# Mutating a nanobody against an Agathobaculum DUF1292 protein

An aspartate in a helical turn marks this site on the DUF1292 domain-containing protein from Agathobaculum: an arginine, a lysine and a tyrosine of the starting nanobody all gather around it. None of these binders has been made or assayed, so every structure and outcome here is computed.

Target sequence: MDLIQHMRRLFAERNPDEMDIRLRVTYQDGTVLTGKYTALVGPLDNEPEIAEIDFYRDDNGALTGAYEDELADVEIME

Starting nanobody: EVQLVESGGGLVQPGGSLRLSCAASGFTFSNYFMSWVRQAPGKGLEWIGRITPRGRAKYNPSLESLVTISRDNSKNTLYLQMNSLRAEDTATYYCARTFFSLEDDGYVMDYWGQGTTVTVSS

Here is the predicted structure of the unmutated complex.
């Protein structure tokens, strides 16, 4: 997916620093995770150069990154 | 409100090593990238690198062999390790809070510390 454009649509006119944003993250393999959004990582900070979204997983508390090529969907919860 | 305080600067001999710290407060540290930037006397700003919330660093290619950026999210602290220091590394070193701006389609450094001064002299 094009993660940057997708997140632009979800976060239109938001200040992510000031909000407790929760996500539902659906992977291409059908896995679904939920968690607390932390940051968007631009493609230049990754190799290969792809975007990433970071969040704390609800199931284990781990700070996790999901890459745009492994994602099927991202939705804002709550 | 948001505060960034650099420390650890001082006088060091050529070939020496130095570790700088940046103490952060007033915001959720683990939600942000952090950056190091330096300014040599009479020169412009030189970007050193940035680090993701998860601790993955990206560096200015010209400095990559000399520096290591790390962070400890439990202590709200950013670090810069510098090795094999040279006279041209004499500068004021700043930490800056950084995020990926969807509006700017790029990284923005929105809050800066006061800086800590490193002098490399024999």

Numbering is sequential along each chain and follows no antibody scheme. The aspartate is target Asp45, met by binder Arg50, Lys58 and Tyr107. In CDR2, binder Arg54 and Arg56 form salt bridges with target Glu52. In CDR3, binder Phe100 and Leu102 cover a hydrophobic patch that includes target Ile4, Met7, Phe11 and Leu40. Each mutant is built on the template, the best design so far.

## 1. Asn31 to Asp

Asn31 to Asp is predicted to be an affinity-neutral change. This CDR1 asparagine only grazes target Thr38 and Ala39, so there may be little to lose. The aspartate cannot be placed reliably, and the template keeps Asn31.

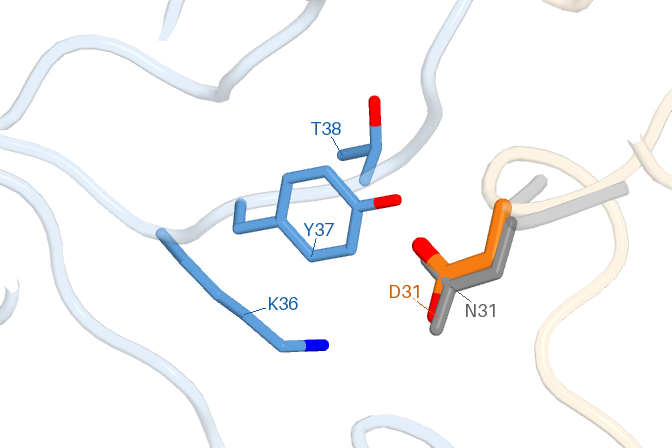
Asn31 to Asp, with the old side chain in gray, the new one in orange and target Lys36, Tyr37 and Thr38 in blue. In every panel, a dashed line is a polar contact in that particular model; the discussion ignores those that don't recur across predictions.

## 2. Asp105 to Glu

The takeaway for Asp105 to Glu is that predicted binding holds steady. In CDR3, either acid forms a salt bridge with target Arg8. The longer glutamate also rests against target Ile4 and hydrogen bonds to Gln5, with no evident benefit. Asp105 stays.

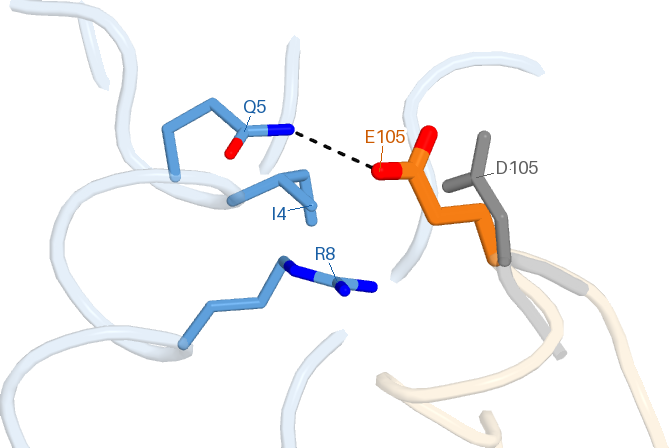
Asp105 to Glu beside target Ile4, Gln5 and Arg8.

## 3. Arg54 to Ala

It would seem that Arg54 to Ala leaves computed affinity lower. The arginine pairs with target Glu52, hydrogen bonds to Tyr67 and lies along Asp54, Leu63, Thr64 and Gly65. Alanine has neither the charge nor the reach to span these strands, a likely reason for the loss, although its placement is uncertain. The template keeps Arg54.

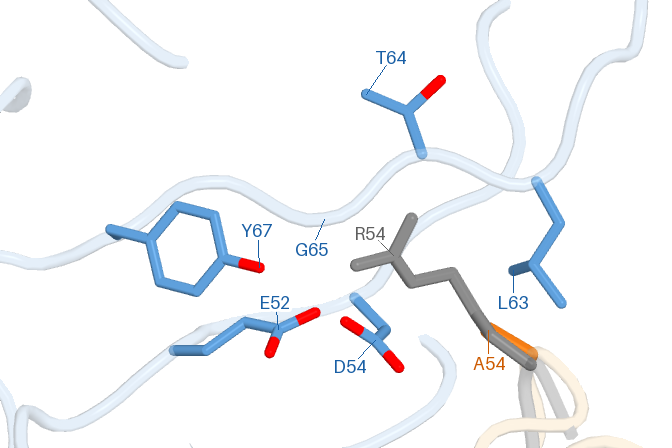
Arg54 to Ala with target Glu52, Asp54, Leu63 and Tyr67.

## 4. Met34 to Tyr

In the modelled complex, Met34 to Tyr is an affinity-enhancing change. Neither side chain at this CDR1 position makes lasting contact with the target, but binder Ser30 now settles against target Tyr56. The effect is probably indirect, with the bulkier ring adjusting how the loop sits. This mutant becomes the template.

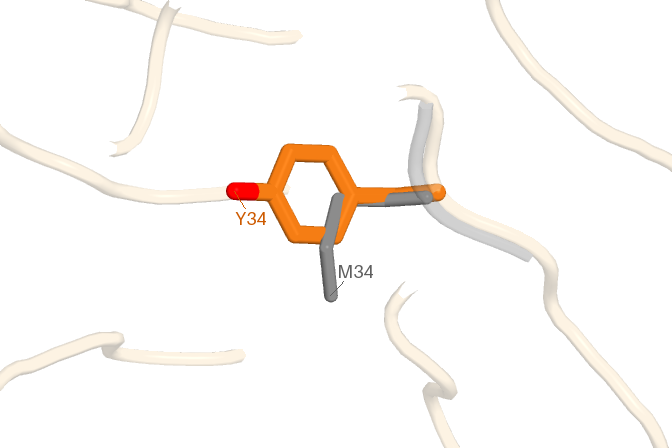
Met34 to Tyr, with no target residue near enough to draw.

## 5. Asp105 to Glu on the Tyr34 template

For Asp105 to Glu on the new template, predicted binding again holds steady. Glutamate preserves the salt bridge to target Arg8 and adds the same contacts with Ile4 and Gln5. The cost of ordering a more flexible side chain may offset them. The mutation is not kept.

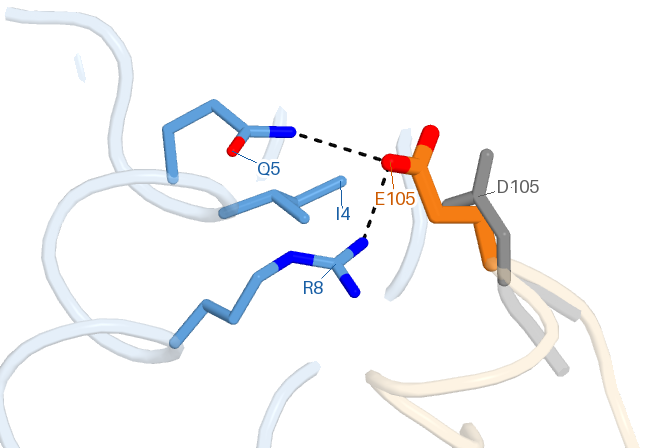
Asp105 to Glu near target Ile4, Gln5 and Arg8.

## 6. Arg50 to Ala

Arg50 to Ala appears to leave predicted affinity far lower. This CDR2 arginine presses against target Asp45 and forms a salt bridge with it, whereas the alanine mutant yields no dependable arrangement. Taking a positive partner from an interface carboxylate plausibly explains the large penalty. Arg50 stays.

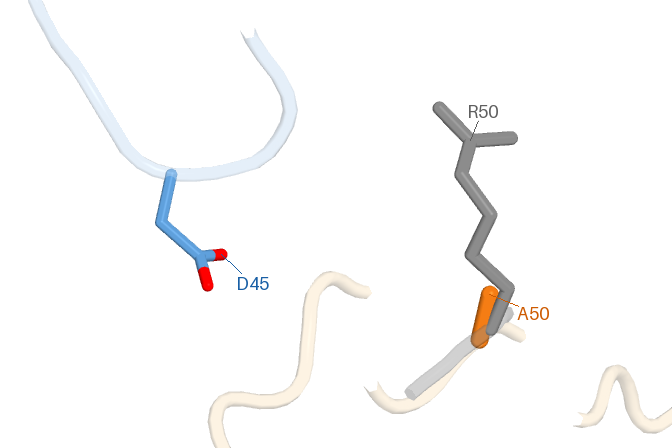
Arg50 to Ala opposite target Asp45.

## 7. Gly106 to Ser

Gly106 to Ser is computed to be affinity-neutral. Neither residue keeps in contact with the target, and CDR3 seems able to accommodate a small polar side chain here. The template is unchanged.

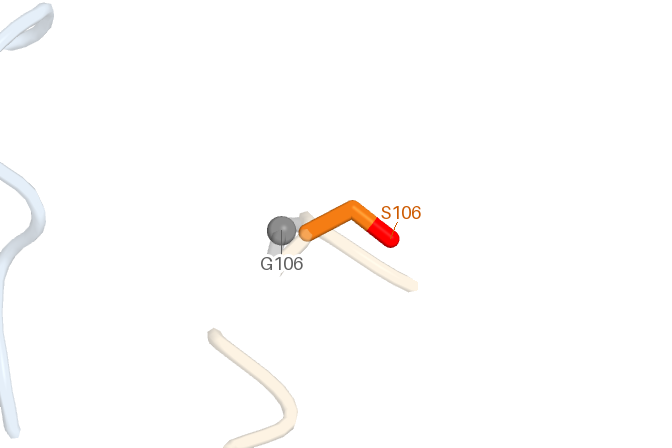
Gly106 to Ser, with no target residue within drawing range.

## 8. Asp105 to Phe

Here is the takeaway for Asp105 to Phe: predicted binding deteriorates. The ring leans on target Ile4, but the salt bridge to Arg8 is gone. Since glutamate keeps that bridge and is tolerated, charge seems to matter more here than hydrophobic contact. The template keeps Asp105.

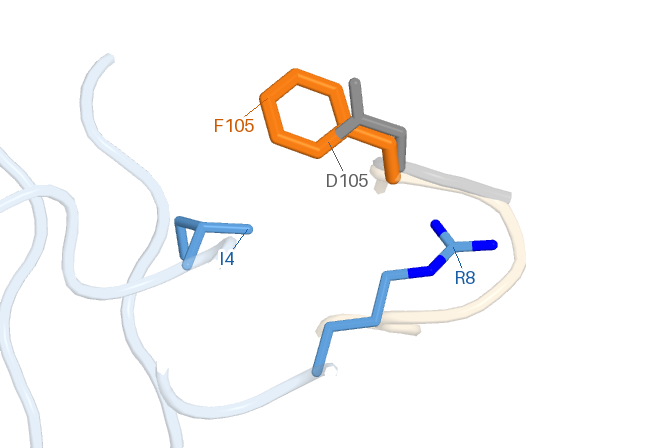
Asp105 to Phe with target Ile4 and Arg8.

## 9. Phe33 to Leu

It would seem that Phe33 to Leu leaves modelled affinity far higher. The CDR1 phenylalanine sits against target Leu40 and Val41, while leucine only brushes Ala39, Leu40 and Asp45. Meanwhile, binder Thr52 gains contact with target Val41. One reading is that removing the rigid ring lets neighbouring CDR2 seat better. Leu33 joins Tyr34 in the template.

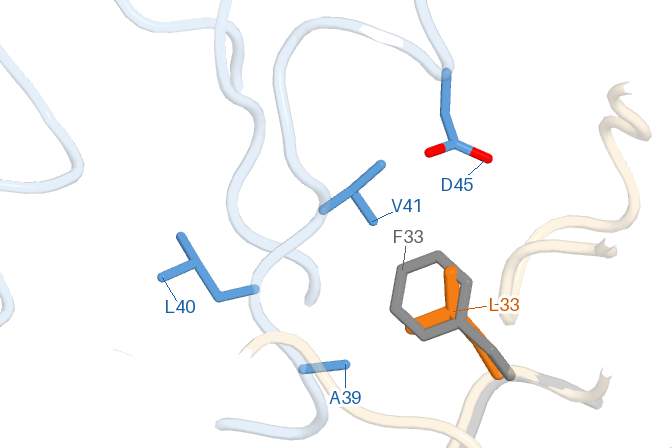
Phe33 to Leu among target Ala39, Leu40, Val41 and Asp45.

## 10. Thr52 to Tyr

Thr52 to Tyr is predicted to be a strongly affinity-reducing change. The compact CDR2 threonine fits against target Val41 and Asp45. A phenol ring is probably too large for that space, though the mutant gives no trustworthy geometry to confirm a clash. Thr52 stays.

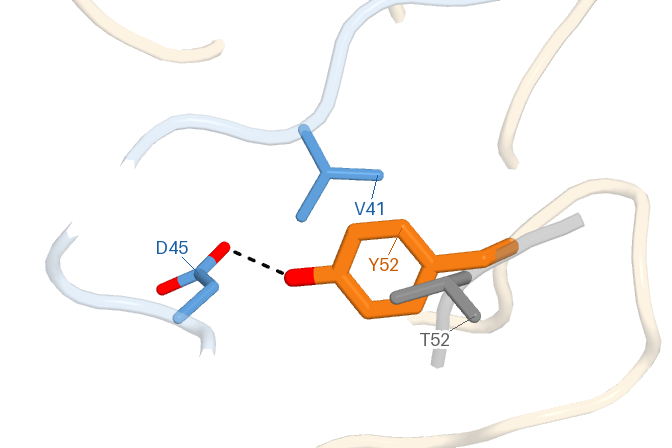
Thr52 to Tyr beside target Val41 and Asp45.

## 11. Leu33 to Met

The takeaway for Leu33 to Met is that computed binding deteriorates sharply. Methionine skims target Leu40 and Asp45 as leucine does, losing only a faint touch on Ala39. These contacts do not explain so large a drop. Leucine's short, branched shape may fit better than either a longer chain or a ring, and it stays in the template.

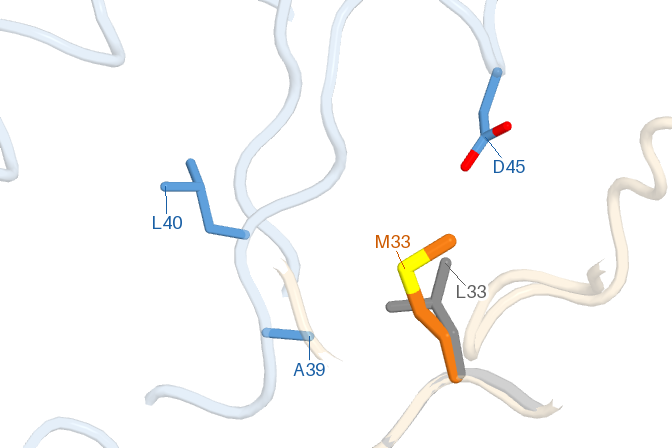
Leu33 to Met with target Ala39, Leu40 and Asp45.

## 12. Leu102 to Phe

Leu102 to Phe seems to leave predicted affinity where it was. Both residues nestle against target Met7, Arg8, Phe11 and Leu40, and both hydrogen bond to Arg8 through their own backbone. The ring also reaches target Ile4, but the patch appears to accept either hydrophobic side chain. The template keeps Leu102.

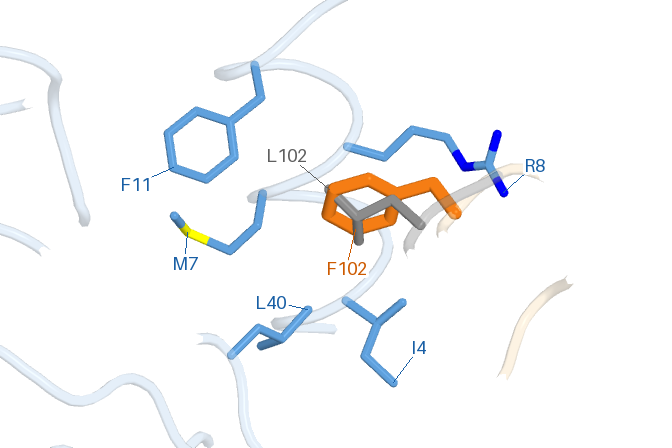
Leu102 to Phe with target Ile4, Met7, Arg8, Phe11 and Leu40.

## 13. Lys58 to Glu

In the computed complex, Lys58 to Glu is an affinity-reducing change. The CDR2 lysine donates a hydrogen bond to the backbone of target Leu44. Glutamate loses that bond and puts a negative charge near target Asp45, so repulsion probably adds to the cost. Lys58 stays.

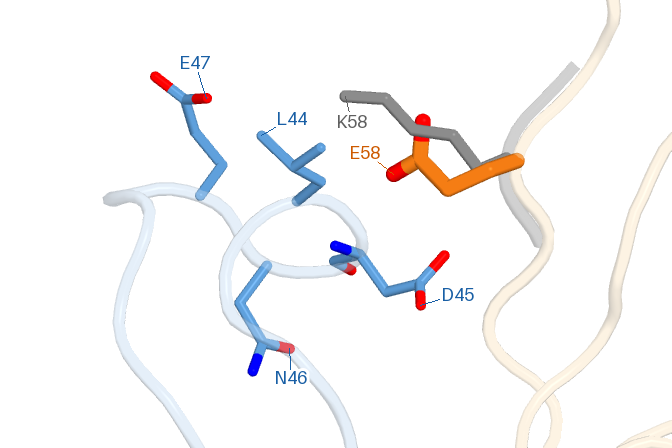
Lys58 to Glu near target Leu44, Asp45, Asn46 and Glu47.

## 14. Arg54 to Ile

With Arg54 to Ile, predicted binding deteriorates. Isoleucine retains contact with target Leu63 but gives up Asp54, Gly65, the Glu52 salt bridge and the Tyr67 hydrogen bond. Hydrophobic contact alone seems a poor substitute on this partly acidic surface. The mutation is set aside.

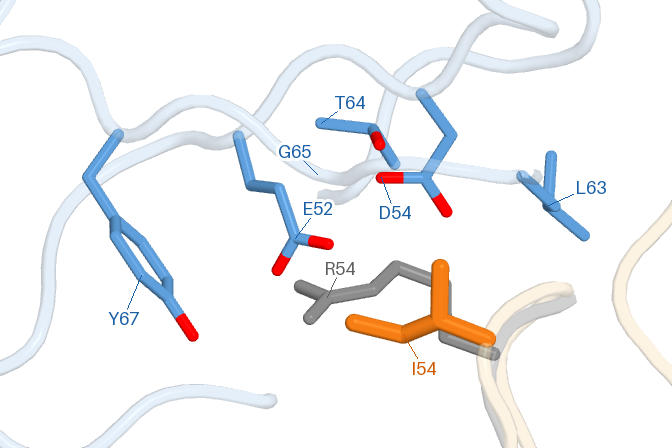
Arg54 to Ile with target Glu52, Asp54, Leu63 and Tyr67.

## 15. Phe100 to Ile

It would seem that Phe100 to Ile leaves expected affinity lower. Isoleucine still meets target Ile4 and Leu40 but misses Gly42, and binder Leu102 loses its hold on target Met7 and Leu40. New backbone hydrogen bonds from binder Ser101 and Asp104 to target Arg8 do not make up the difference. The ring may help position CDR3 over the hydrophobic patch, and Phe100 stays.

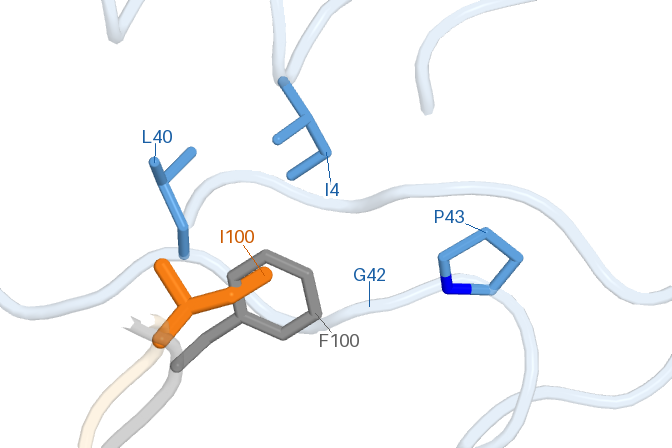
Phe100 to Ile beside target Ile4, Leu40, Gly42 and Pro43.

## 16. Pro53 to Arg

Pro53 to Arg is modelled as a strongly affinity-reducing change. Proline rests on target Ala39 and restricts the CDR2 backbone, while the arginine mutant has no reliable placement. Added bulk, lost rigidity or both could be responsible. The template keeps Pro53.

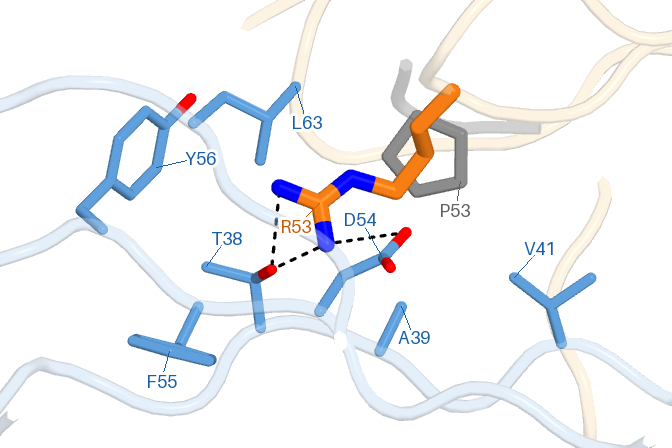
Pro53 to Arg with target Thr38, Ala39, Val41, Asp54 and Tyr56.

## 17. Asn31 to Ser

Here is the takeaway for Asn31 to Ser: computed binding holds steady. In this template, asparagine lies against target Thr38, and serine does the same. Together with the aspartate mutant, this suggests a position tolerant of small polar residues. Asn31 stays.

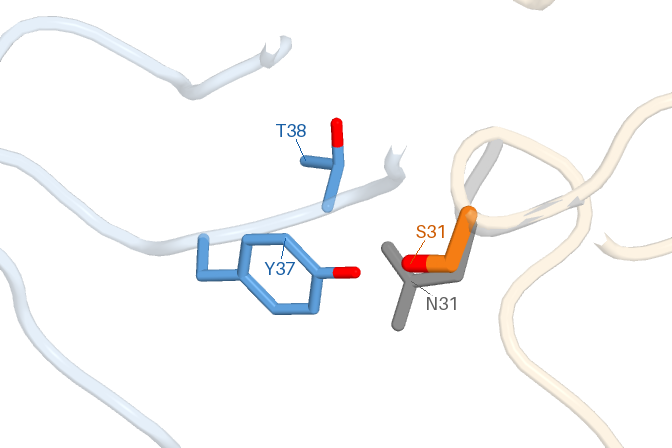
Asn31 to Ser next to target Tyr37 and Thr38.

## 18. Tyr107 to Asn

Tyr107 to Asn appears to leave predicted affinity higher. The CDR3 tyrosine lies against target Asp45 and hydrogen bonds to it and to the backbone of Gly42. Asparagine keeps only the hydrogen bond to Asp45, while binder Arg50 gains close packing against that same aspartate. The smaller amide may give this ion pair room to settle. Asn107 enters the template.

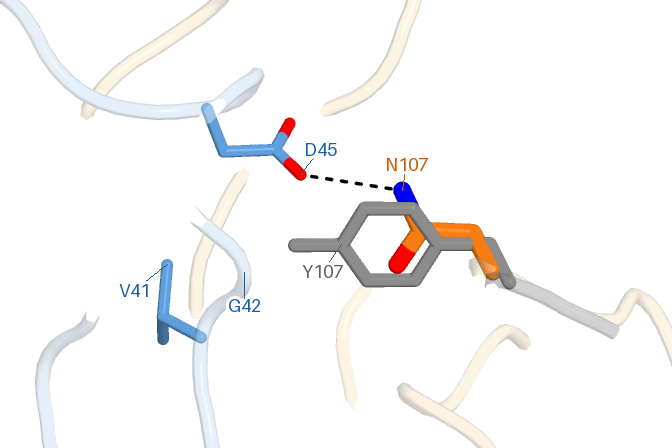
Tyr107 to Asn with target Val41, Gly42 and Asp45.

## 19. Arg54 to Tyr

Arg54 to Tyr is predicted to be a strongly affinity-reducing change. Tyrosine covers target Leu63, Thr64 and Gly65, and its backbone hydrogen bonds to target Asp54, but the Glu52 salt bridge and Tyr67 hydrogen bond disappear.

Neighbouring contacts shift as well. Binder Pro53 gains contact with target Ala39, and binder Arg56 with Glu52 and Tyr67, while binder Asn31 and Thr52 part from target Thr38 and Asp45, respectively. As with alanine and isoleucine, losing arginine's charged tip is a likely cause, perhaps compounded here by these shifts. Arg54 stays.

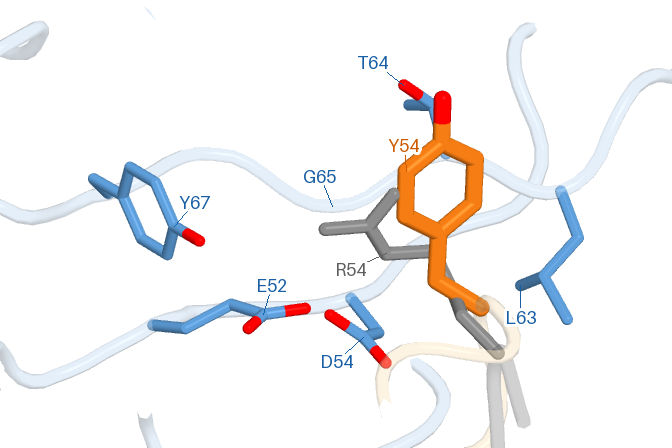
Arg54 to Tyr with target Glu52, Asp54, Leu63, Thr64, Gly65 and Tyr67.

## The final design

The best design overall carries Phe33 to Leu, Met34 to Tyr and Tyr107 to Asn. It is predicted to bind far better than the starting nanobody, and its interface is modelled with confidence.

Final nanobody: EVQLVESGGGLVQPGGSLRLSCAASGFTFSNYLYSWVRQAPGKGLEWIGRITPRGRAKYNPSLESLVTISRDNSKNTLYLQMNSLRAEDTATYYCARTFFSLEDDGNVMDYWGQGTTVTVSS

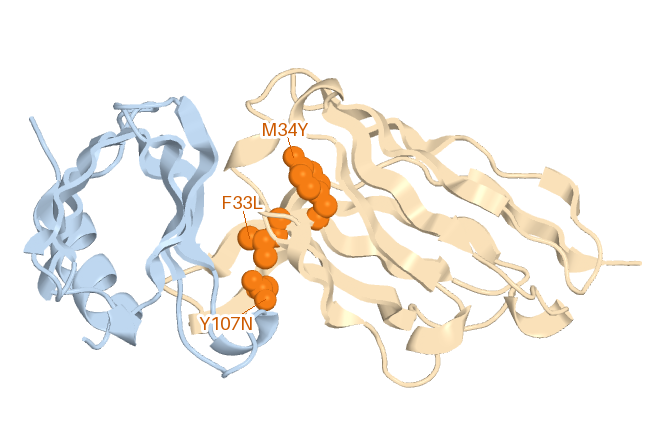
The final complex, with the target in pale blue, the binder in pale orange and the side chains of binder Leu33, Tyr34 and Asn107 as orange spheres.

## What this target wants from a binder

The predictions favor complementary charges: binder Arg50 against target Asp45, binder Arg54 reaching target Glu52 and Tyr67, and either acid at binder position 105 facing target Arg8. Over the hydrophobic patch, they favor phenylalanine at binder position 100 and accept leucine or phenylalanine at 102.

Around target Ala39, Val41 and Asp45, they favor compact binder residues, namely Leu33, Thr52, Pro53 and a hydrogen-bonding Asn107. Fit seems to count for more than bulk there. Binder Tyr34 is also preferred, apparently through its effect on CDR1, while positions 31 and 106 tolerate the small substitutions tried.

The predictions argue against replacing Arg50 or Arg54, trading the acid at 105 for a ring, or putting an acid at binder position 58 beside target Asp45. They also disfavor large side chains at binder positions 52 and 53, isoleucine at 100, and methionine or phenylalanine at 33.